# Shaping a minibinder against MraZ

The target is the transcriptional regulator MraZ from Chloroflexota, possibly a single domain of it.

Target sequence: MYFFGTFEHSIDERGRLAIPARYRTAFVDGGVIRPGPEGGLELYTNAGFDSQFSTRLTEATGNDSPEARRLRRGFMSVAYPVELDKQGRILIDRPLRESAMLTGKILIIGCGDYLELWHPDRWAEELARIADLQVQTGQE

Starting 67-residue minibinder: GLSPEARRQIEALREALEWWRENGADFMAQMAEAGPDDPDFDPELDRRQYRREIAEMRRELAELLAQ

Structure prediction before any mutation:
Amino acid sequence: MYFFGTFEHSIDERGRLAIPARYRTAFVDGGVIRPGPEGGLELYTNAGFDSQFSTRLTEATGNDSPEARRLRRGFMSVAYPVELDKQGRILIDRPLRESAMLTGKILIIGCGDYLELWHPDRWAEELARIADLQVQTGQE
Amino acid sequence: GLSPEARRQIEALREALEWWRENGADFMAQMAEAGPDDPDFDPELDRRQYRREIAEMRRELAELLAQ
Repeated sequence: MYFFGTFEHSIDERGRLAIPARYRTAFVDGGVIRPGPEGGLELYTNAGFDSQFSTRLTEATGNDSPEARRLRRGFMSVAYPVELDKQGRILIDRPLRESAMLTGKILIIGCGDYLELWHPDRWAEELARIADLQVQTGQE
Repeated sequence: GLSPEARRQIEALREALEWWRENGADFMAQMAEAGPDDPDFDPELDRRQYRREIAEMRRELAELLAQ
């Protein structure tokens, strides 16, 4: 599945978030959610989680180096399974949604191989950084 | 020709729309049946949201193919 675009959805008071209709099929067997390094959450398909990051991490740092083990722990210890309910929603546990300030309106961002979930104000700050990078590279 | 990114977007939209064509009615029926046990569930609102998103996918696919 290729994830693209920006979608405005709402998380309810119980922490449930509807997955965009276009991506529902990617999550029929569940997925994996974790906090991202820049304040949003990252949502992966099960296949995407296993293949993309873990393989590159192993190749870049080796299986048994202390650095590889630390990277693996940092990535894996905060990653948790999610499943779609019958309404097409995932439940985001309270500590995770609080860590990303997810309440009410949120943005779901396609990042190619995975989705990101962002508070709208924090996403506005990220868009500003992206625009600065594009000006720096001469791309508008 | 179409850019590699546009080709990936077209493929993703076609895959999603095919799923909804094959499974959408059953999904909508299951959603309506699940509602009474969930105090935040509004099946009419959810179905309208999904219908809106499907229409958006069709429009986006048509726009990409017209490039």

All structures and binding outcomes here are computed predictions, not measurements.

The starting binder sits on the target with two helices and the loop between them. Helix 1 runs from target Y2 and F4, across the short target helix spanning A21 to T25, to the target loop around Q87. The binder's loop lies near target D12, R14 and R16, and helix 2 returns past target A21 and R22. Each trial is compared with the working design, the best so far, and every substitution is in the binder.

## Trial 1

Binder L13 rests on target F4, F27 lies against target R24, Q87 and G88, and E53 hydrogen-bonds to the target's A21 backbone. Does L13S + F27A + E53S weaken binding?

Result: Yes, greatly, by prediction. No reliable pose emerges. All three side chains shrink, plausibly costing both packing and a hydrogen bond.

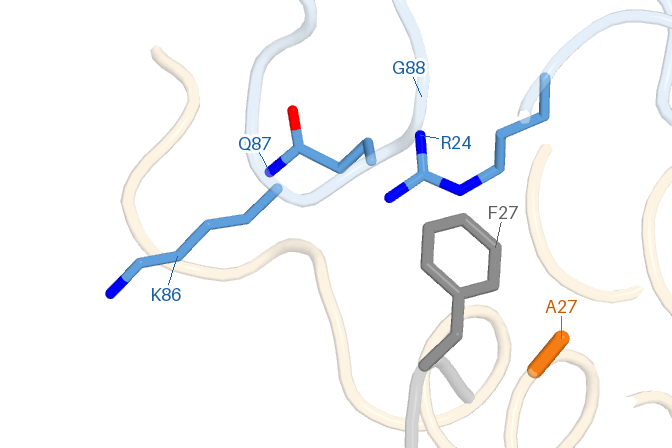
F27A overlaid on the earlier pose near target R24, K86, Q87 and G88, with the old side chain gray, the new one orange and target residues blue. Only one of the repeated predictions is pictured each time, with dashes for its possible hydrogen bonds; a bond that most other predictions lack is treated as absent in the text.

## Trial 2

Binder F27 offers its ring to target R24, Q87 and G88, while E53 meets target A21. What is the likely effect of F27M + E53K?

Result: Likely a large loss in binding. The variant cannot be placed with confidence. Methionine lacks the flat ring, and lysine cannot accept a hydrogen bond; either could matter.

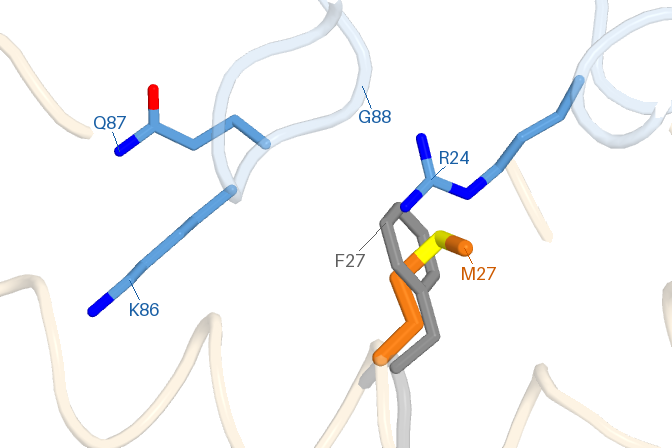
F27M overlaid on the earlier pose near target R24, Q87 and G88.

## Trial 3

Binder E53 bonds to the target's A21 backbone, and E60 forms a salt bridge with target R22. Would E53Y + E60K make a stronger or weaker candidate?

Result: Far weaker, the prediction suggests, with no dependable pose. Tyrosine may crowd target A21, and lysine would face an arginine of like charge.

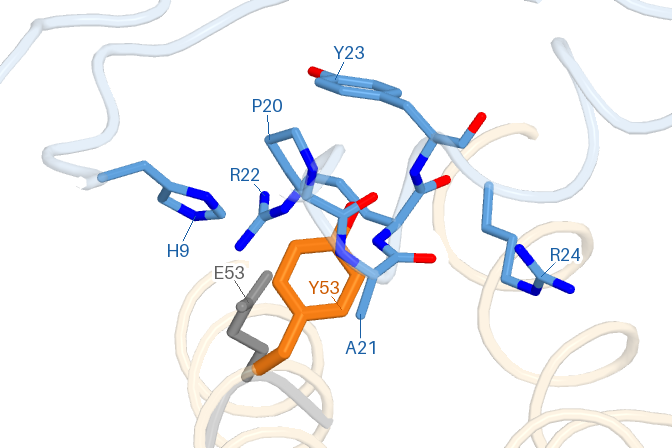
E53Y overlaid on the earlier pose near target H9, A21 and R22.

## Trial 4

Binder E53 both touches target A21 and hydrogen-bonds to its backbone. Is E53A alone favourable or unfavourable?

Result: Strongly unfavourable for predicted binding. The pose becomes uncertain. This isolates the glutamate, whose carboxylate probably caps an exposed backbone NH at the start of the target helix. Its loss could also account for the earlier outcomes.

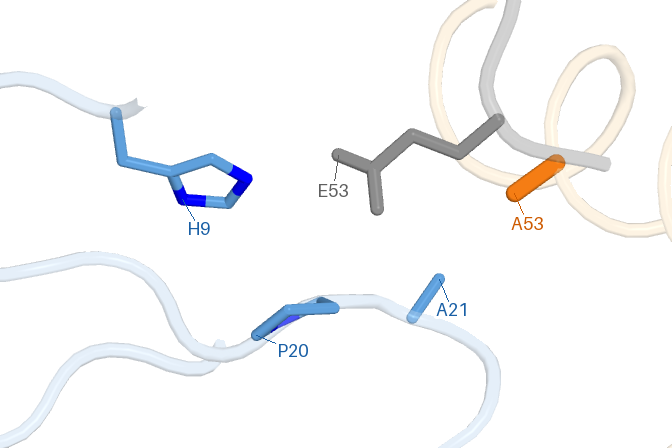
E53A near target H9, P20 and A21.

## Trial 5

Binder L13, A16 and M31 touch target F4, R22 and Q87, respectively. What happens with L13P + A16V + M31H?

Result: Predicted binding gets much weaker, and no convincing pose remains. Proline may disrupt helix 1 and valine may be too bulky beside target R22, but their effects cannot be separated from the histidine's.

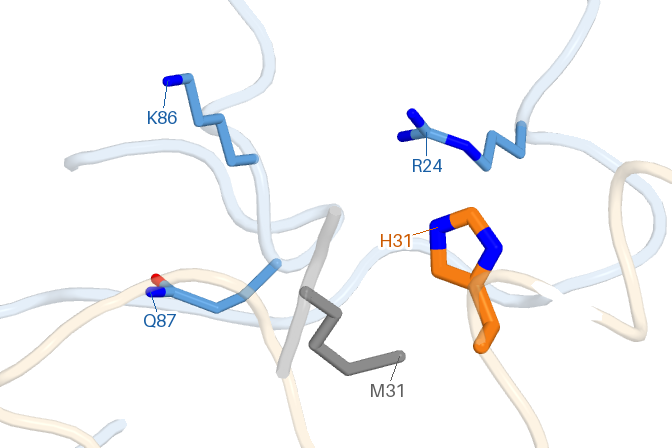
M31H overlaid on the earlier pose near target R24, K86 and Q87.

## Trial 6

Binder L13 meets target F4, D40 sits near the like-charged target D12, and E53 bonds to target A21. Does L13M + D40S + E53K weaken binding?

Result: Yes, it is predicted to be far weaker. The placement is unreliable. Any relief from removing the charge at binder position 40 is probably outweighed by losing E53.

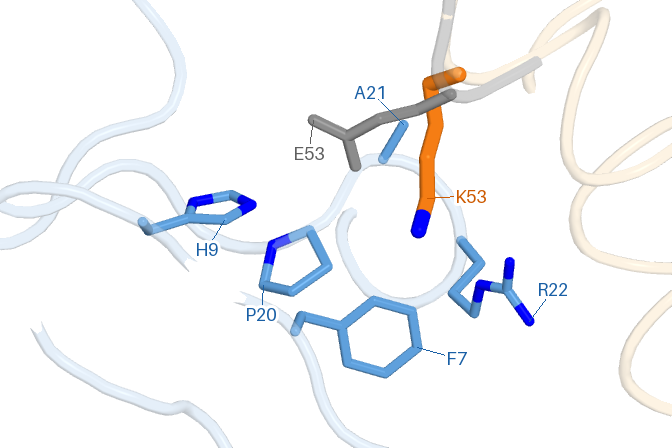
E53K overlaid on the earlier pose near target H9, A21 and R22.

## Trial 7

Binder Q9 lies against target Y2 and F4, while E15 only grazes target M1. What is the likely effect of Q9L + E15A?

Result: Likely a loss in binding, with no trustworthy pose. Leucine might seem suited to aromatic neighbours, and the contacts do not explain the decline.

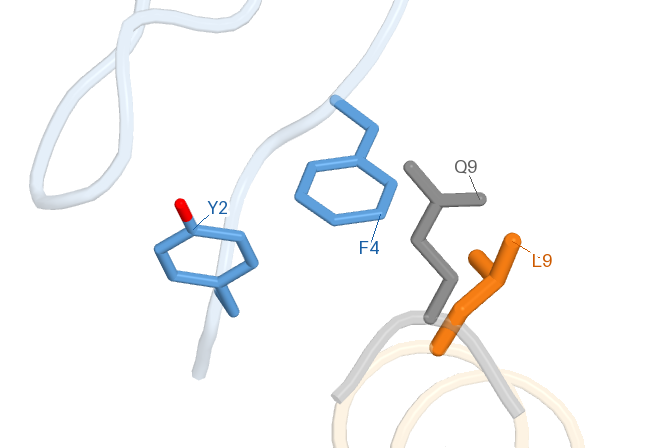
Q9L near target Y2 and F4.

## Trial 8

Binder L13 touches target F4, D38 pairs with target R16, and F41 rests against target Q87. Would L13S + D38L + F41L make a stronger or weaker candidate?

Result: Much weaker, as modelled. No clear pose is found. Serine offers little to the target's F4 ring and L38 cannot form a salt bridge, though neither is tested alone.

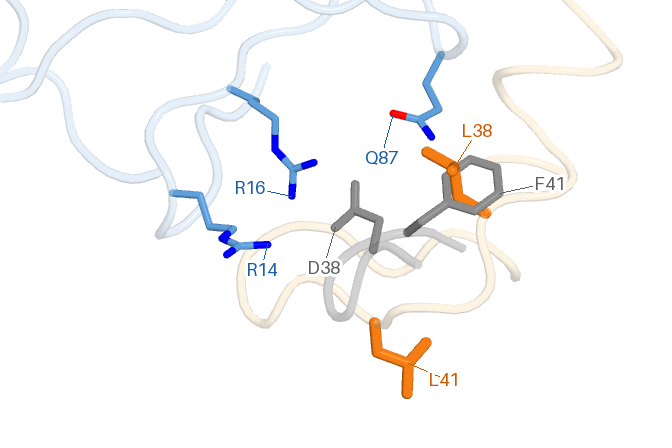
D38L and F41L overlaid on the earlier pose near target R14, R16 and Q87.

## Trial 9

Binder P39 leans on target R14, and E53 bonds to target A21. Is P39W + E53L favourable or unfavourable?

Result: Very unfavourable in the prediction, leaving the pose in doubt. Leucine cannot supply the glutamate's hydrogen bond, which may suffice to explain the drop whatever the tryptophan does.

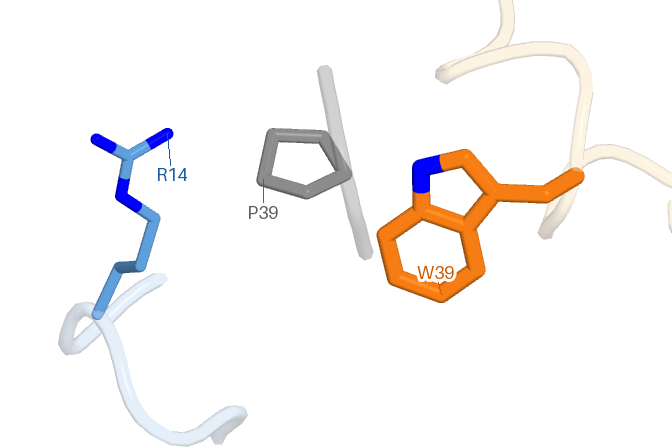
P39W overlaid on the earlier pose near target R14.

## Trial 10

Binder W20 contacts target A21 and R24 and hydrogen-bonds to the A21 backbone. What happens with W20F?

Result: Computed binding gets weaker. The variant has no settled pose. Phenylalanine is aromatic but smaller and lacks the indole NH, so the hydrogen bond, the larger ring or both seem to matter.

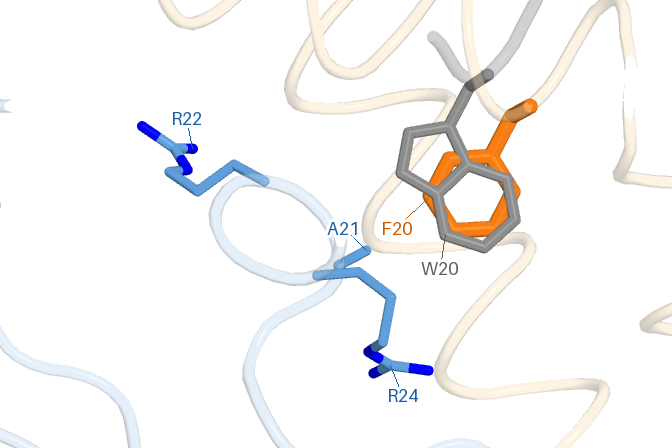
W20F near target A21, R22 and R24.

## Trial 11

Binder Q9 touches target Y2 and F4, M31 meets target Q87, and D40 lies near target D12. Does Q9K + M31Q + D40E weaken binding?

Result: Yes, predicted binding falls, and the pose is uncertain. Adding charge beside the target's aromatic rings or polarity against its Q87 may spoil the packing.

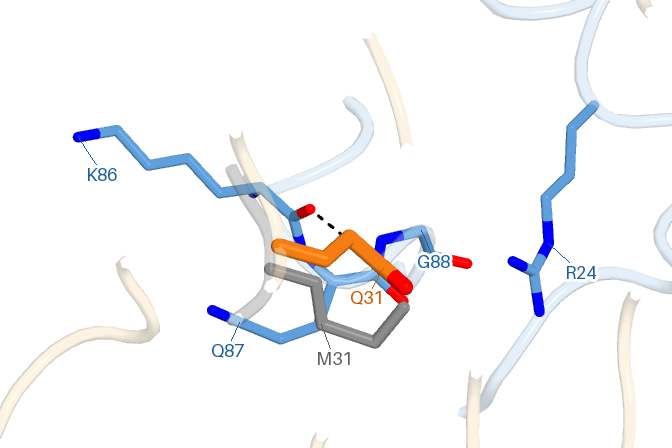
M31Q near target R24, K86, Q87 and G88.

## Trial 12

Binder A12 brushes target M1, Y2 and F4, M31 contacts target Q87, and P39 meets target R14. What is the likely effect of A12F + M31T + P39Q?

Result: Likely a loss in binding. No pose is well supported. Phenylalanine may not fit the narrow gap, although the shorter threonine or a looser binder loop could also contribute.

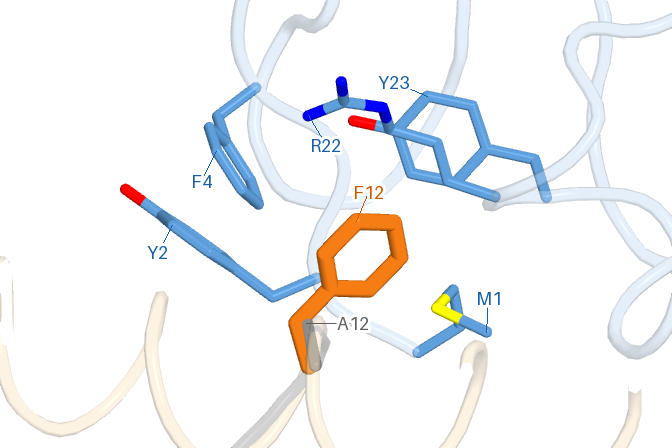
A12F overlaid on the earlier pose near target M1, Y2 and F4.

## Trial 13

Binder A16, in helix 1, presses against target R22. Would A16G make a stronger or weaker candidate?

Result: Far stronger, by prediction, and it becomes the working design. G16 only skims target M1, R22 and T25. However, binder A12 now settles against target Y2 and F4, and E15 against target M1, while binder M57 leaves target A21. Glycine usually destabilizes helices, but removing the methyl group here seems to let helix 1 sit closer.

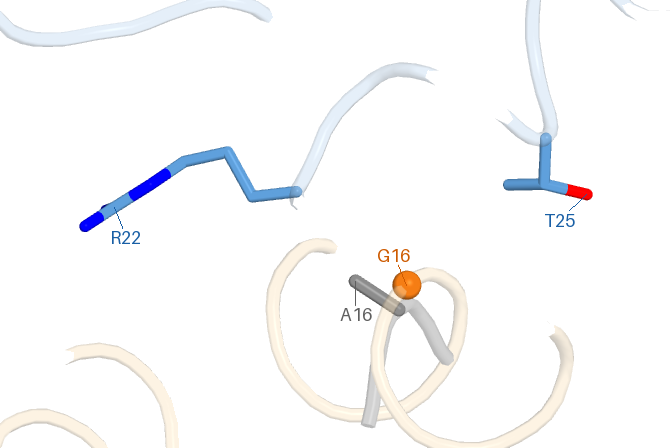
A16G near target R22 and T25.

## Trial 14

Binder Y50 touches target A21 and hydrogen-bonds to the target's Q87 backbone. Is Y50H favourable or unfavourable?

Result: Strongly unfavourable for modelled binding, with no reliable placement. Histidine is probably too short to reach the backbone as the tyrosine hydroxyl does.

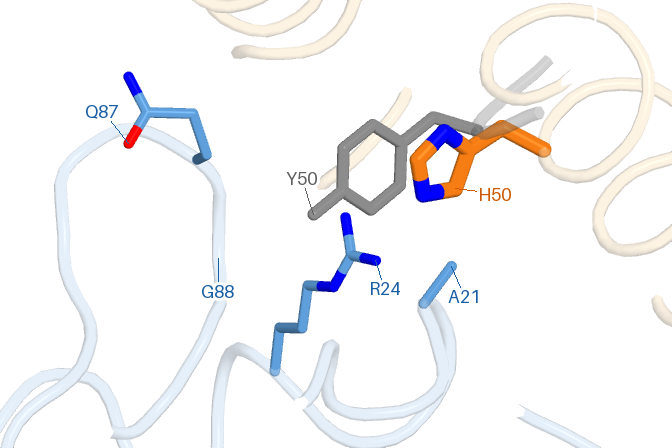
Y50H near target A21, R24, Q87 and G88.

## Trial 15

Binder L13, E15 and A34 rest against target F4, M1 and K86, respectively. What happens with L13F + E15Q + A34L?

Result: Predicted binding drops sharply, and the pose is no longer clear. The larger side chains at binder positions 13 and 34 may push the closely seated surfaces apart.

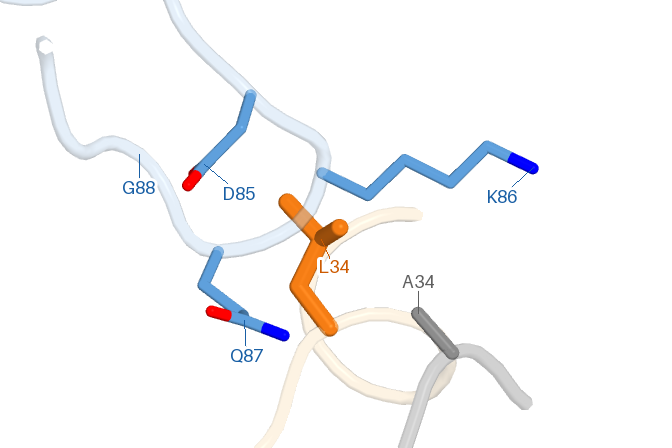
A34L overlaid on the earlier pose near target D85, K86 and Q87.

## Trial 16

In the working design, binder D40 has no consistent target contact. Does D40E weaken binding?

Result: No, predicted binding is about the same, and the substitution is not kept. E40 likewise finds no lasting partner, so the extra length seems to matter little here.

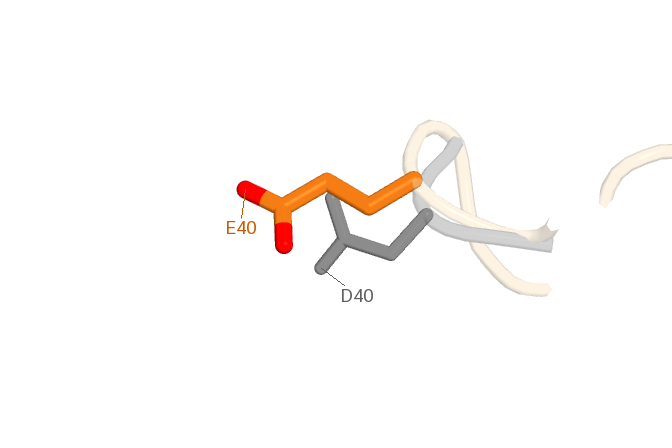
D40E, with no target residue close enough to be drawn.

## Trial 17

Binder A12 sits against target Y2 and F4, while Q30 just reaches target K86. What is the likely effect of A12S + Q30D?

Result: Likely a gain in binding, and both substitutions join A16G in the working design. S12 keeps the aromatic contacts and adds a hydrogen bond to the target's Y2 backbone. D30 only grazes target K86, though their opposite charges may help. The new bond is a plausible cause, but the serine is not tested alone.

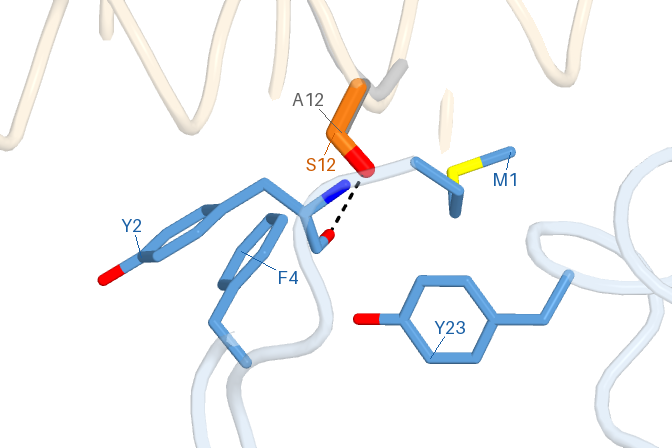
A12S near target M1, Y2, F4 and Y23.

## Trial 18

Binder D38 pairs with target R16, E53 bonds to target A21, and E56 brushes target R22. Would D38H + E53D + E56Q make a stronger or weaker candidate?

Result: Far weaker, as computed. H38 trades the salt bridge for a hydrogen bond and packing with target R16, and Q56 still only brushes target R22. Binder D40 gains a salt bridge to target R14 but approaches target D12. D53 touches target A21 without the backbone bond, suggesting that this position needs glutamate's reach as well as its charge.

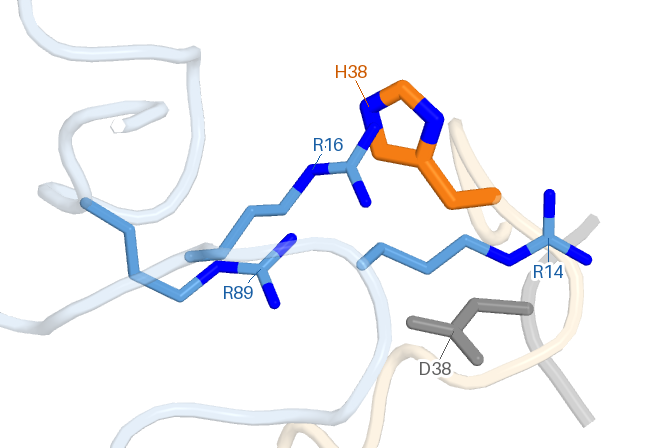
D38H near target R14, R16 and R89.

## Trial 19

Binder D40 has no stable partner, F41 lies against target Q87, and D46 forms a salt bridge with target R89. Is D40E + F41L + D46L favourable or unfavourable?

Result: Favourable for predicted binding, and all three are kept. L41 and L46 both nestle against target Q87. E40 touches target D12 and hydrogen-bonds to the target's E13 backbone, despite their like charges. Binder D38 takes over the salt bridge to target R89, E53 adds a hydrogen bond to target H9, and Y50 loses contact with target A21. Since D40E alone looked neutral earlier, the leucines may help by repositioning the loop.

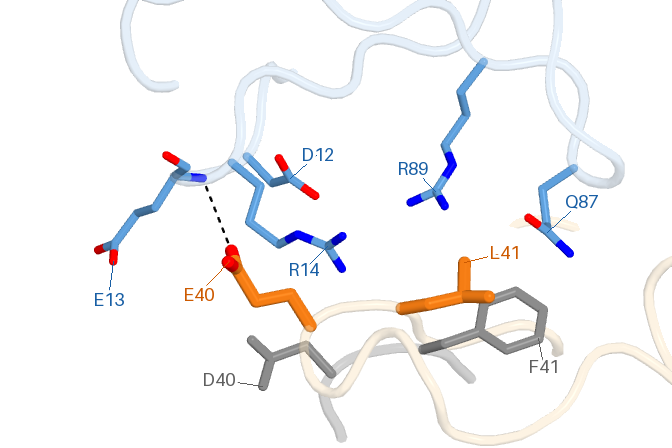
D40E and F41L near target D12, E13, R14, Q87 and R89.

## The final design

The best design carries A12S + A16G + Q30D + D40E + F41L + D46L. Its predicted binding is far stronger than the starting design's, and its interface is modelled with confidence.

Final sequence: GLSPEARRQIESLREGLEWWRENGADFMADMAEAGPDDPELDPELLRRQYRREIAEMRRELAELLAQ

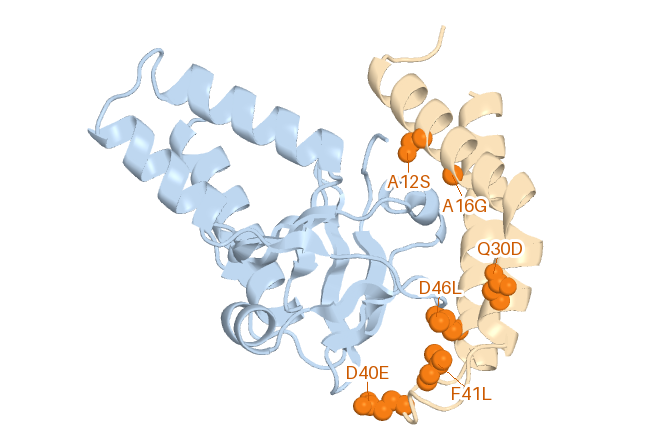
The whole final complex, with the target pale blue, the binder pale orange and side chains that differ from the start as orange spheres.

## What does this target want from a binder?

The predictions favor side chains that reach the target's exposed backbone. Binder E53 and W20 bond to target A21, and binder Y50 to target Q87. Each suffers when replaced alone, and every variant lacking E53 fares far worse.

Along helix 1, they favor a close fit: glycine at binder position 16 and, less certainly, serine at 12 to bond with target Y2, with Q9 and L13 retained against target F4.

Around target Q87, the favored design places nonpolar binder residues F27, M31, L41 and L46. Its acidic D38 faces target R14 and R89, and E60 faces target R22. These preferences are more tentative, because they come from combined substitutions.

The predictions argue against shortening the backbone-bonding side chains and, less firmly, against adding bulk where helix 1 meets the target or placing positive charge beside target R22.